# Nanobody mutations against a Thermoplasmata flavodoxin domain-containing protein

Target, a flavodoxin domain-containing protein from Thermoplasmata (possibly a single domain of it): MGRTAVIYATGMTKNTKKVAEYIARQIGADIFNLKEITMINTTEYDTIVFGTGIHAGKPYKQLVEYIEKNKDSLVQKRLFLFIECMYNGEKGDAQRDAVAEQLGIQKAVYFNKKADEMNEAGFPKAVDDFIAEL

Starting nanobody, numbered sequentially rather than by an antibody scheme: EVQLLESGGGLVQPGGSLRLSCAASGRTISGLGLAWFRQAPGKERELVSEITDDGNTEYADSVKGRFTISRDNSKNTLYLQMNSLKPEDTAVYYCNAYPPFDPGGPEYWGQGTLVTVSS

The predicted pose of the binder on its target:
């Protein structure tokens, strides 16, 4: 039976932190904030959900560096990525695809923090769709 | 290839206002994302506000409701209107421009303009 970790980097608005915490609660995952901790033992986890906001068109450096440093330990795991960004539609798809390629994670989604449809917990409904695929 | 030059900094009393400008040259800012960062003495540089190439804005919680970011692509200029200034806003403010869909691409920085909020 595999365990899941949510590993994220968040910005000044803390929106990514809020989404990461919600996801972790919904799936019973352990949660790690890369701006507070950089040494995470992933031996016990079969699935890693990475999360990042986008600032200046880039994912946070802490996440980029974590993935690069730990790529050997990640090779056998199920990897997912969520991105908090300010775009929708084709531009949102483009930003997601560019960041996913940079990080080497195929299963990536983005959430726009100004989405029209929210769930009862106050997050975009797309977050629940993402959770269902985990 | 993009040169950024900030202006409008200075000394202001708490509760006052300042308007920062960032003039770009060498290339149009159309199609670029733009941001203001700040760095207080002894602290790391932090994002203050961001505006996308199509005008969507984001603010750090500490400045939301007091600061307004805007851009004028025809004048190749980014602005930050800072109202209700507090001593905590004291910092060097930096203009930043970046390619929004190329995270490996170059980003551009100005030299900074000092804002001091003090009685």
């Amino acid at each position: 039976m595999g365990r899941t970790a949510v590993i994220y980097a968040t910005g000044m608005t803390k929106n990514t932190k809020k989404v990461a915490e919600y996801i972790a609660r919904q799936i019973g995952a352990d949660i790690f904030n890369l701006k507070e901790i950089t040494m995470i033992n992933t031996t016990e986890y079969d699935t890693i959900v990475f999360g990042t906001g986008i600032h200046a068109g880039k994912p946070y450096k802490q996440l980029v560096e974590y993935i690069e440093k730990n790529k050997d330990s990640l090779v056998q795991k199920r990897l997912f990525l969520f991105i908090e960004c300010m775009y929708n539609g084709e531009k949102g798809d483009a930003q997601r695809d560019a960041v996913a390629e940079q990080l080497g994670i195929q299963k990536a989604v983005y959430f726009n923090k100004k989405a029209d449809e929210m769930n009862e917990a106050g997050f975009p409904k797309a977050v629940d769709d993402f959770i269902a695929e985990l | 290839e993009v040169q950024l030059l900030e202006s409008g900094g200075g000394l202001v009393q708490p509760g006052g206002s300042l308007r920062l400008s960032c003039a770009a040259s060498g290339r149009t800012i159309s199609g670029l994302g733009l941001a203001w960062f700040r760095q207080a003495p002894g602290k790391e540089r932090e994002l203050v506000s961001e505006i996308t190439d199509d005008g969507n804005t984001e603010y750090a919680d500490s400045v939301k409701g007091r600061f307004t970011i805007s851009r004028d692509n025809s004048k190749n200029t980014l602005y930050l209107q800072m109202n209700s200034l507090k001593p905590e806003d004291t910092a060097v403010y930096y203009c930043n421009a970046y390619p929004p869909f190329d995270p490996g691409g170059p980003e551009y920085w100005g030299q900074g303009t000092l804002v001091t909020v003090s009685s």

All structures and binding changes here are computed predictions, not laboratory measurements.

## Y98->F and P100->L

Compared with the starting design, the predicted outcome for Y98->F with P100->L is a loss. In CDR3, F98 rests on target A56 and G57 just as the tyrosine does. Binder L100 keeps the backbone hydrogen bond to target Q95 but loses the proline's packing on target Y87. Removing proline may also loosen the loop, though neither mutation is tested alone. The starting design remains the incumbent.

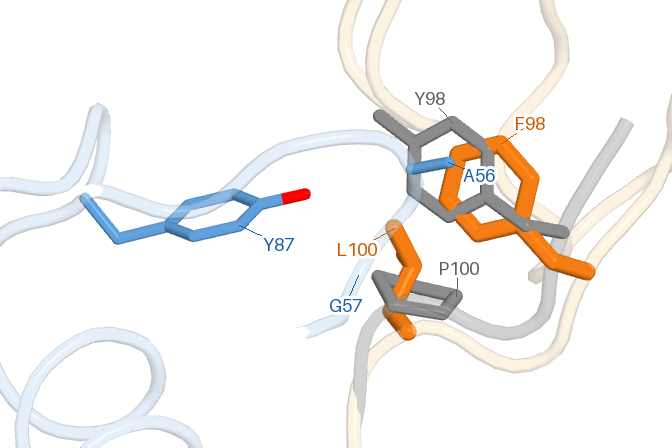
P100->L and Y98->F, with old side chains in gray, new ones in orange, and target A56, G57 and Y87 in blue. Throughout, dashed lines are the polar contacts of just the one model drawn; some don't hold up in repeat predictions, and the text doesn't count them.

## Y98->P and F101->Y

Y98->P with F101->Y reads as a large loss in predicted affinity. In the incumbent, these CDR3 rings cover separate target patches: Y98 lies on A56 and G57, and F101 on Y87, K91, A94 and Q95. The candidate cannot be placed reliably on the target, so its contacts are unknown. Proline removes an aromatic ring and could distort the loop.

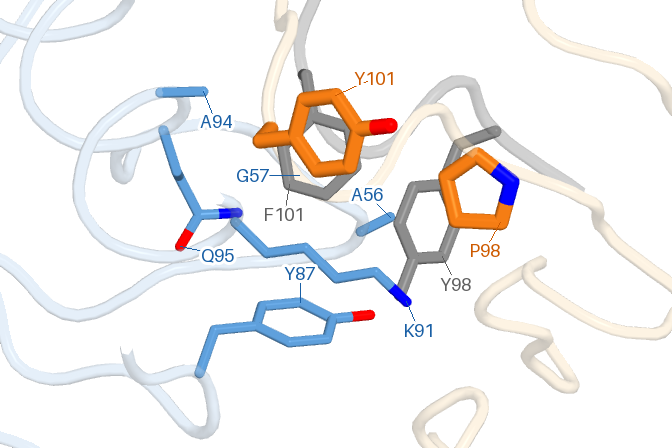
F101->Y and Y98->P, with target A56, G57, Y87, K91, A94 and Q95.

## D54->I, N56->W and E58->D

Here CDR2 receives D54->I, N56->W and E58->D. Modelled binding is greatly diminished. Binder I54 touches target Y87 and K91 but cannot form the aspartate's salt bridge to that lysine. Binder W56 trades a hydrogen bond to the target M86 backbone for packing on K114. The shorter D58 loses the salt bridge to target K113 and only grazes M12, T13 and M86. These polar losses plausibly outweigh new packing of framework L47 on target H55.

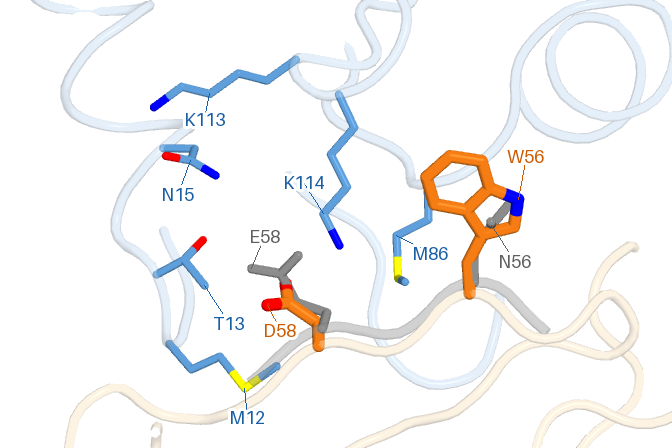
E58->D and N56->W, with target M12, T13, N15, M86, K113 and K114.

## T57->A and E58->Y

Against the incumbent, the computed outcome for T57->A with E58->Y is a loss. Binder position 57 bonds to target K114 through its backbone, which alanine preserves. Binder Y58 lies against target M86 and K113, without the glutamate's salt bridge or its contact with target T13. Nearby, binder N56 loses its bond to the target M86 backbone, suggesting a disturbance along CDR2.

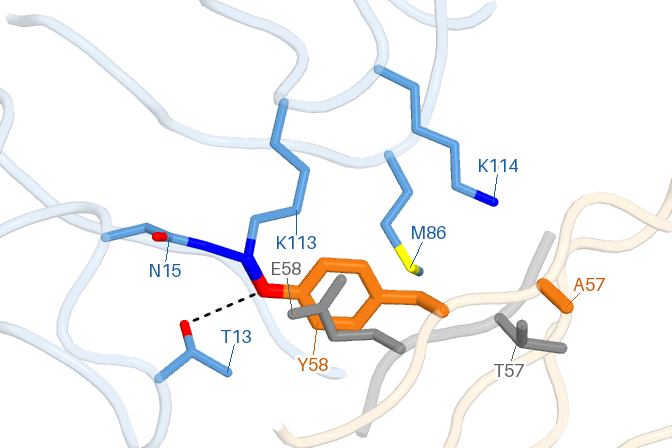
E58->Y and T57->A, with target T13, N15, M86, K113 and K114.

## T52->V, Y98->F and F101->Y

The prediction for T52->V, Y98->F and F101->Y is a loss in affinity. In CDR2, V52 is close to threonine in shape and still meets target M86 and Y87. However, binder F98 loses target G57, and binder Y101 loses target A94 and Q95. Thinner CDR3 packing may be the cost, even though binder L47 gains contact with target H55.

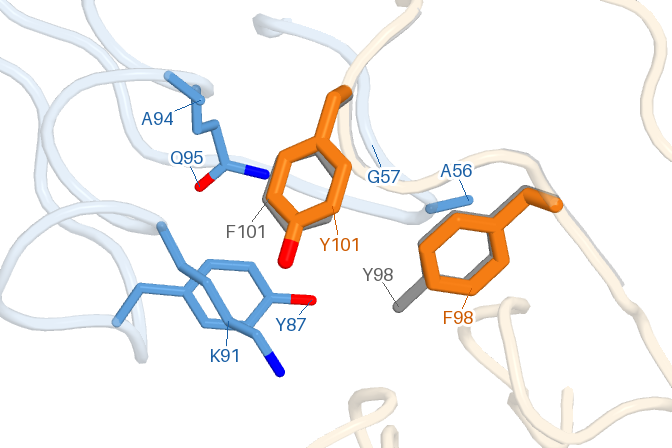
F101->Y and Y98->F, with target A56, G57, Y87, K91, A94 and Q95.

## T52->S and D54->Y

This candidate carries T52->S and D54->Y. Predicted binding falls sharply, and no dependable bound arrangement emerges. In the incumbent, T52 sits against target M86 and Y87, while D54 pairs with target K91. Serine removes a packing methyl group and tyrosine removes the charge, either of which could matter.

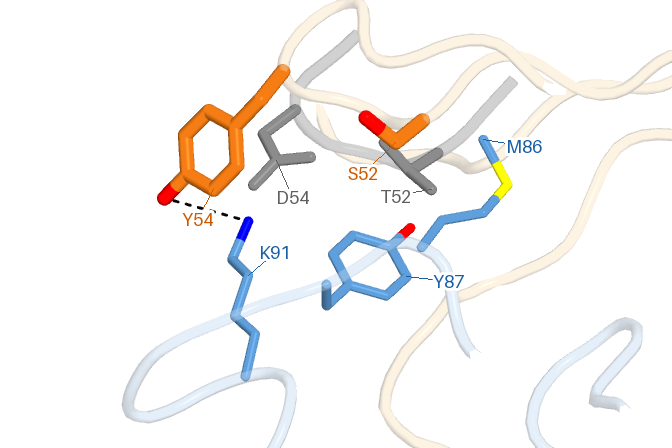
D54->Y and T52->S, with target M86, Y87 and K91.

## Y59->H and Y98->F

Relative to the incumbent, the predicted outcome for Y59->H with Y98->F is a gain. In CDR2, H59 brushes target M12 and T13, where tyrosine brushes only T13. Binder F98 keeps target A56 and G57, so that packing needs no hydroxyl. Binder L47 gains target H55, but it also does so in losing candidates, and the contacts do not clearly explain the gain. Both mutations carry forward.

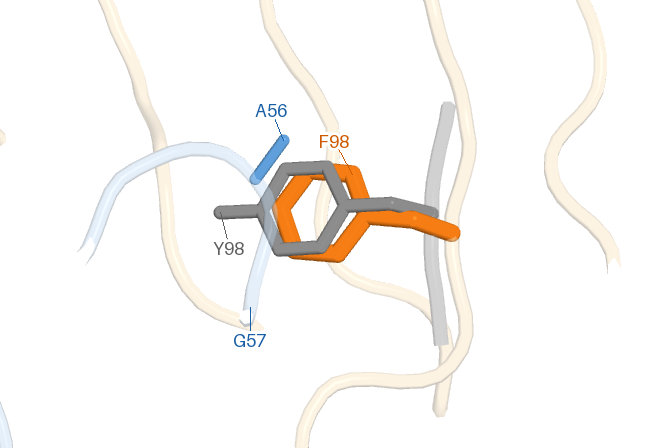
Y98->F, with target A56 and G57.

## D54->E and E107->Q

D54->E with E107->Q reads as a gain in modelled affinity. The incumbent's D54 makes only a salt bridge to target K91. The longer E54 keeps it and also packs against target Y87 and K91. In CDR3, Q107 exchanges a salt bridge with target K58 for a hydrogen bond to the target A56 backbone. Binder E58 also gains a bond to target N15. Either mutation could be responsible, and both join the incumbent.

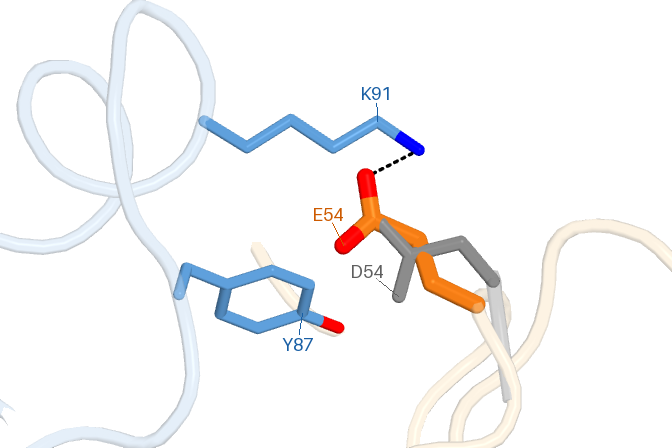
D54->E, with target Y87 and K91.

## F101->Y and Q107->D

Here F101->Y and Q107->D are examined. Computed binding is diminished. Binder Y101 touches the same target residues as phenylalanine, and framework F37 gains target A56. Binder D107 gives up the bond to the target A56 backbone for a salt bridge with K58. That exchange may be unfavorable, or the tyrosine hydroxyl may be hard to accommodate. Neither mutation is kept.

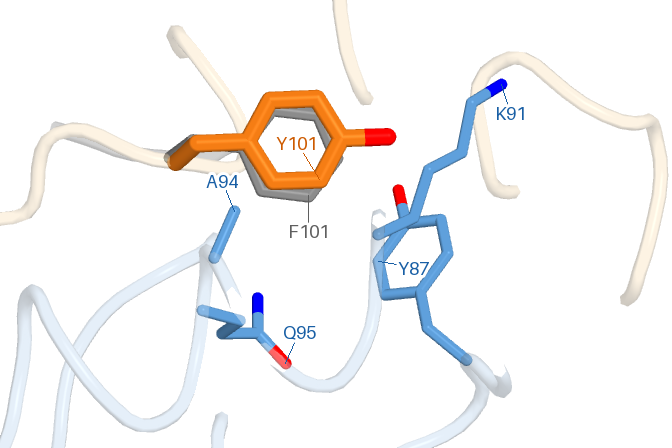
F101->Y, with target Y87, K91, A94 and Q95.

## G31->D, E50->Q and Q107->W

Set against the incumbent, G31->D, E50->Q and Q107->W give a predicted gain. In CDR1, position 31 has no lasting target contact before or after. In CDR2, Q50 keeps the glutamate's contacts with target A56 and M86, adding packing on M12 and a bond to the I54 backbone. An amide can both donate and accept hydrogen bonds, which may suit this exposed main chain.

Binder W107 retains the bond to the target A56 backbone while laying its broad ring against H55, A56 and K58. Binder F37 gains target A56, and binder P103 swaps packing on target K58 for a backbone bond to it and contact with V99. Binder E58 loses its bond to target N15. The credit cannot be divided, and all three mutations carry forward.

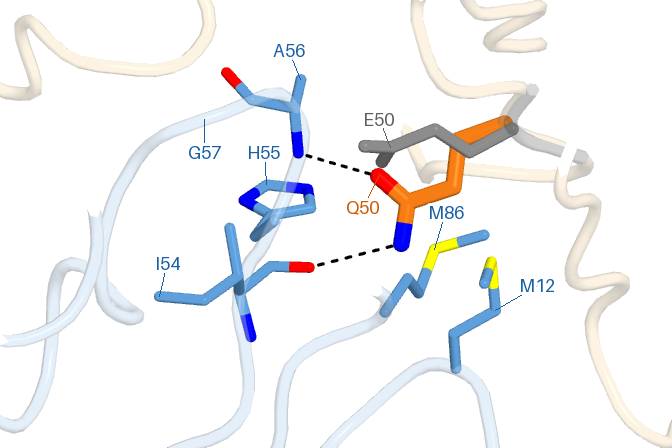
E50->Q, with target M12, I54, H55, A56, G57 and M86.

## Q50->Y and T52->W

The expectation for Q50->Y with T52->W is a large loss in affinity. The incumbent's Q50 bonds to the backbone of target I54 and A56, and its T52 fits against target M86 and Y87. The candidate's placement is too uncertain to assign contacts, but large aromatics may well overcrowd this region.

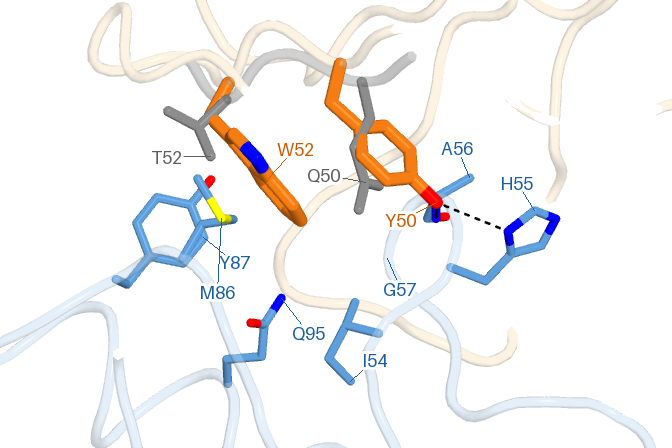
Q50->Y and T52->W, with target I54, H55, A56, G57, M86, Y87 and Q95.

## D53->M and E54->Y

This candidate puts D53->M and E54->Y into CDR2. Predicted binding is much weaker. Binder D53 hydrogen-bonds to target Y87, which methionine only skims. Binder Y54 still lies against target Y87 and K91, but neither new residue can form a salt bridge with that lysine. Packing alone seems a poor substitute for the acids.

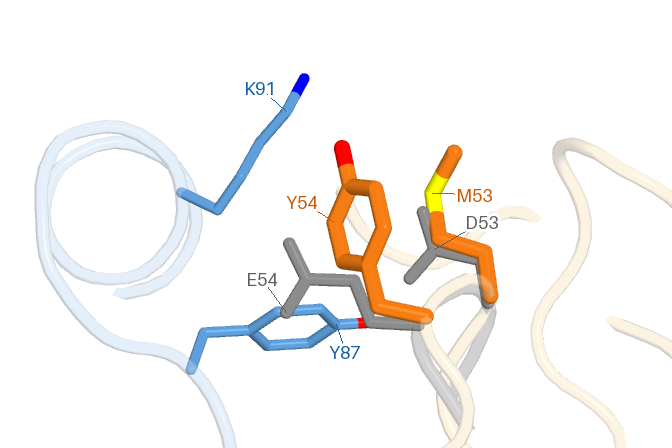
E54->Y and D53->M, with target Y87 and K91.

## P103->A, G104->Q and W107->D

With the incumbent as reference, the modelled outcome for P103->A, G104->Q and W107->D is a loss. Binder A103 keeps target A98, V99 and Q102 but loses its backbone bond to target K58. Binder Q104 reaches target Q102, where glycine only grazes K58. Binder D107 pairs with target K58, giving up the tryptophan's hold on H55 and A56. Again, this salt bridge appears not to repay the lost contacts.

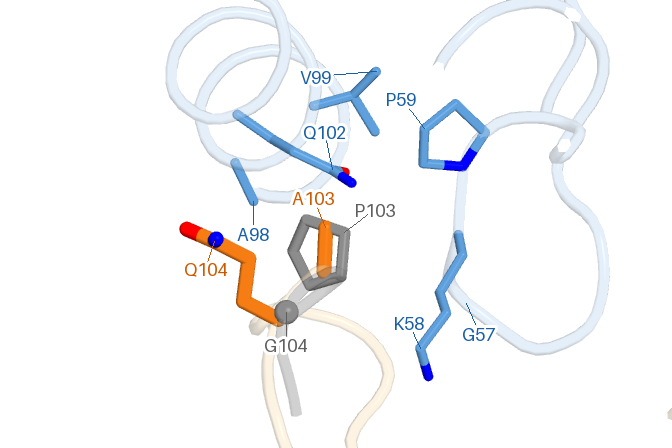
P103->A and G104->Q, with target G57, K58, P59, A98, V99 and Q102.

## N96->F and G105->H

N96->F with G105->H reads as a large loss in computed affinity. Binder F96 presses on target A56, which asparagine hardly reaches, but H105 loses the glycine's backbone bond to target K58. Binder P103 also loses its bond to that lysine and its contact with target Q102, and binder W107 leaves target H55. Such widespread losses suggest that added bulk displaces CDR3.

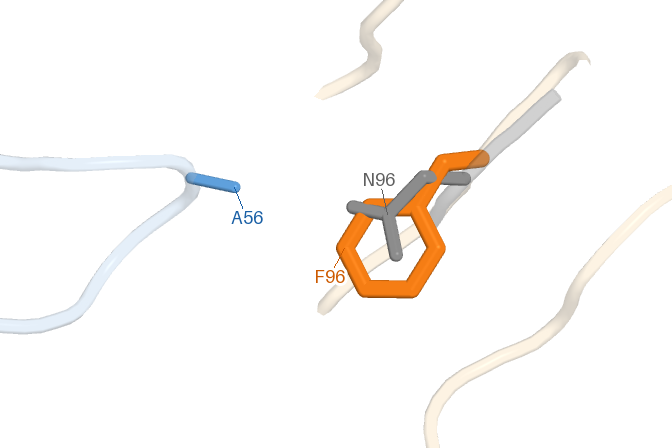
N96->F, with target A56.

## D53->I and F98->R

Here the mutations are D53->I and F98->R. Predicted binding is greatly diminished, with no trustworthy model of the complex. Isoleucine cannot reproduce the aspartate's polar bonds to target Y87 and K91. Arginine replaces the ring on target A56 and G57 with a positive charge, possibly unwelcome near target K58.

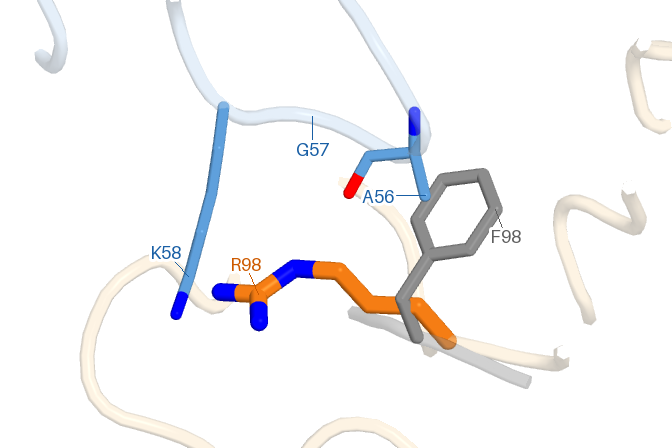
F98->R, with target A56, G57 and K58.

## Q50->P and P100->K

Compared with the incumbent, the predicted outcome for Q50->P with P100->K is a large loss. Binder P50 still touches target M12 and M86 but has no amide to bond with the I54 and A56 backbone. Binder K100 loses the backbone bond to target Q95 and brings a like charge close to target K91. Binder D61 also leaves target T13. Lost hydrogen bonds and repulsion may both contribute.

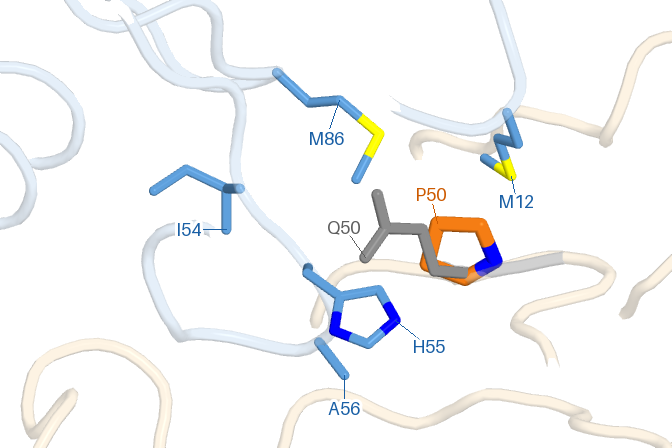
Q50->P, with target M12, I54, H55, A56 and M86.

## What the predictions favor

The best design carries G31->D, E50->Q, D54->E, Y59->H, Y98->F and E107->W, and is predicted to bind far better than the start.

Final nanobody: EVQLLESGGGLVQPGGSLRLSCAASGRTISDLGLAWFRQAPGKERELVSQITDEGNTEHADSVKGRFTISRDNSKNTLYLQMNSLKPEDTAVYYCNAFPPFDPGGPWYWGQGTLVTVSS

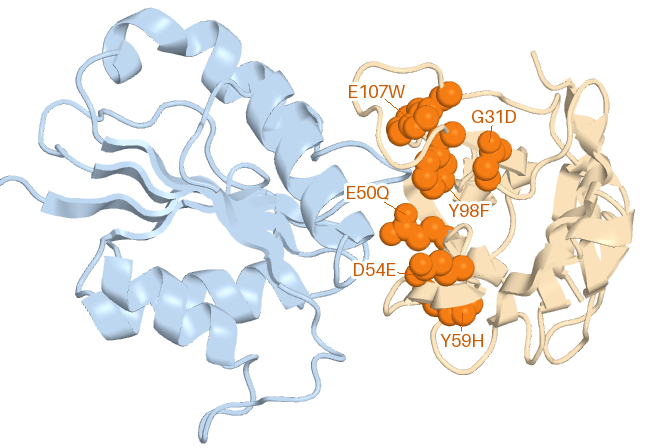
The final complex, with the target in pale blue, the binder in pale orange, and side chains that differ from the start as orange spheres.

Every candidate combines mutations, so preferences at single positions are inferences. Along the target's I54 to K58 loop, the predictions favor backbone hydrogen bonds and aromatic packing, supplied by binder Q50, F98 and W107 with support from framework F37 and L47. Around target M86, Y87 and K91, they favor acids at binder 53 and 54, a compact T52, and retention of N56 and E58. In CDR3, they favor phenylalanine at 101 against the target's K91 to Q95 stretch, with binder P100, P103 and G105 presenting backbone to target Q95 and K58.

The predictions disfavor candidates that remove the acids facing target K91 or put positive charge at binder 98 or 100. They also weigh against bulky rings at binder 50, 52, 96 or 105, proline at 50 or 98, tyrosine at 101, and aspartate at 107.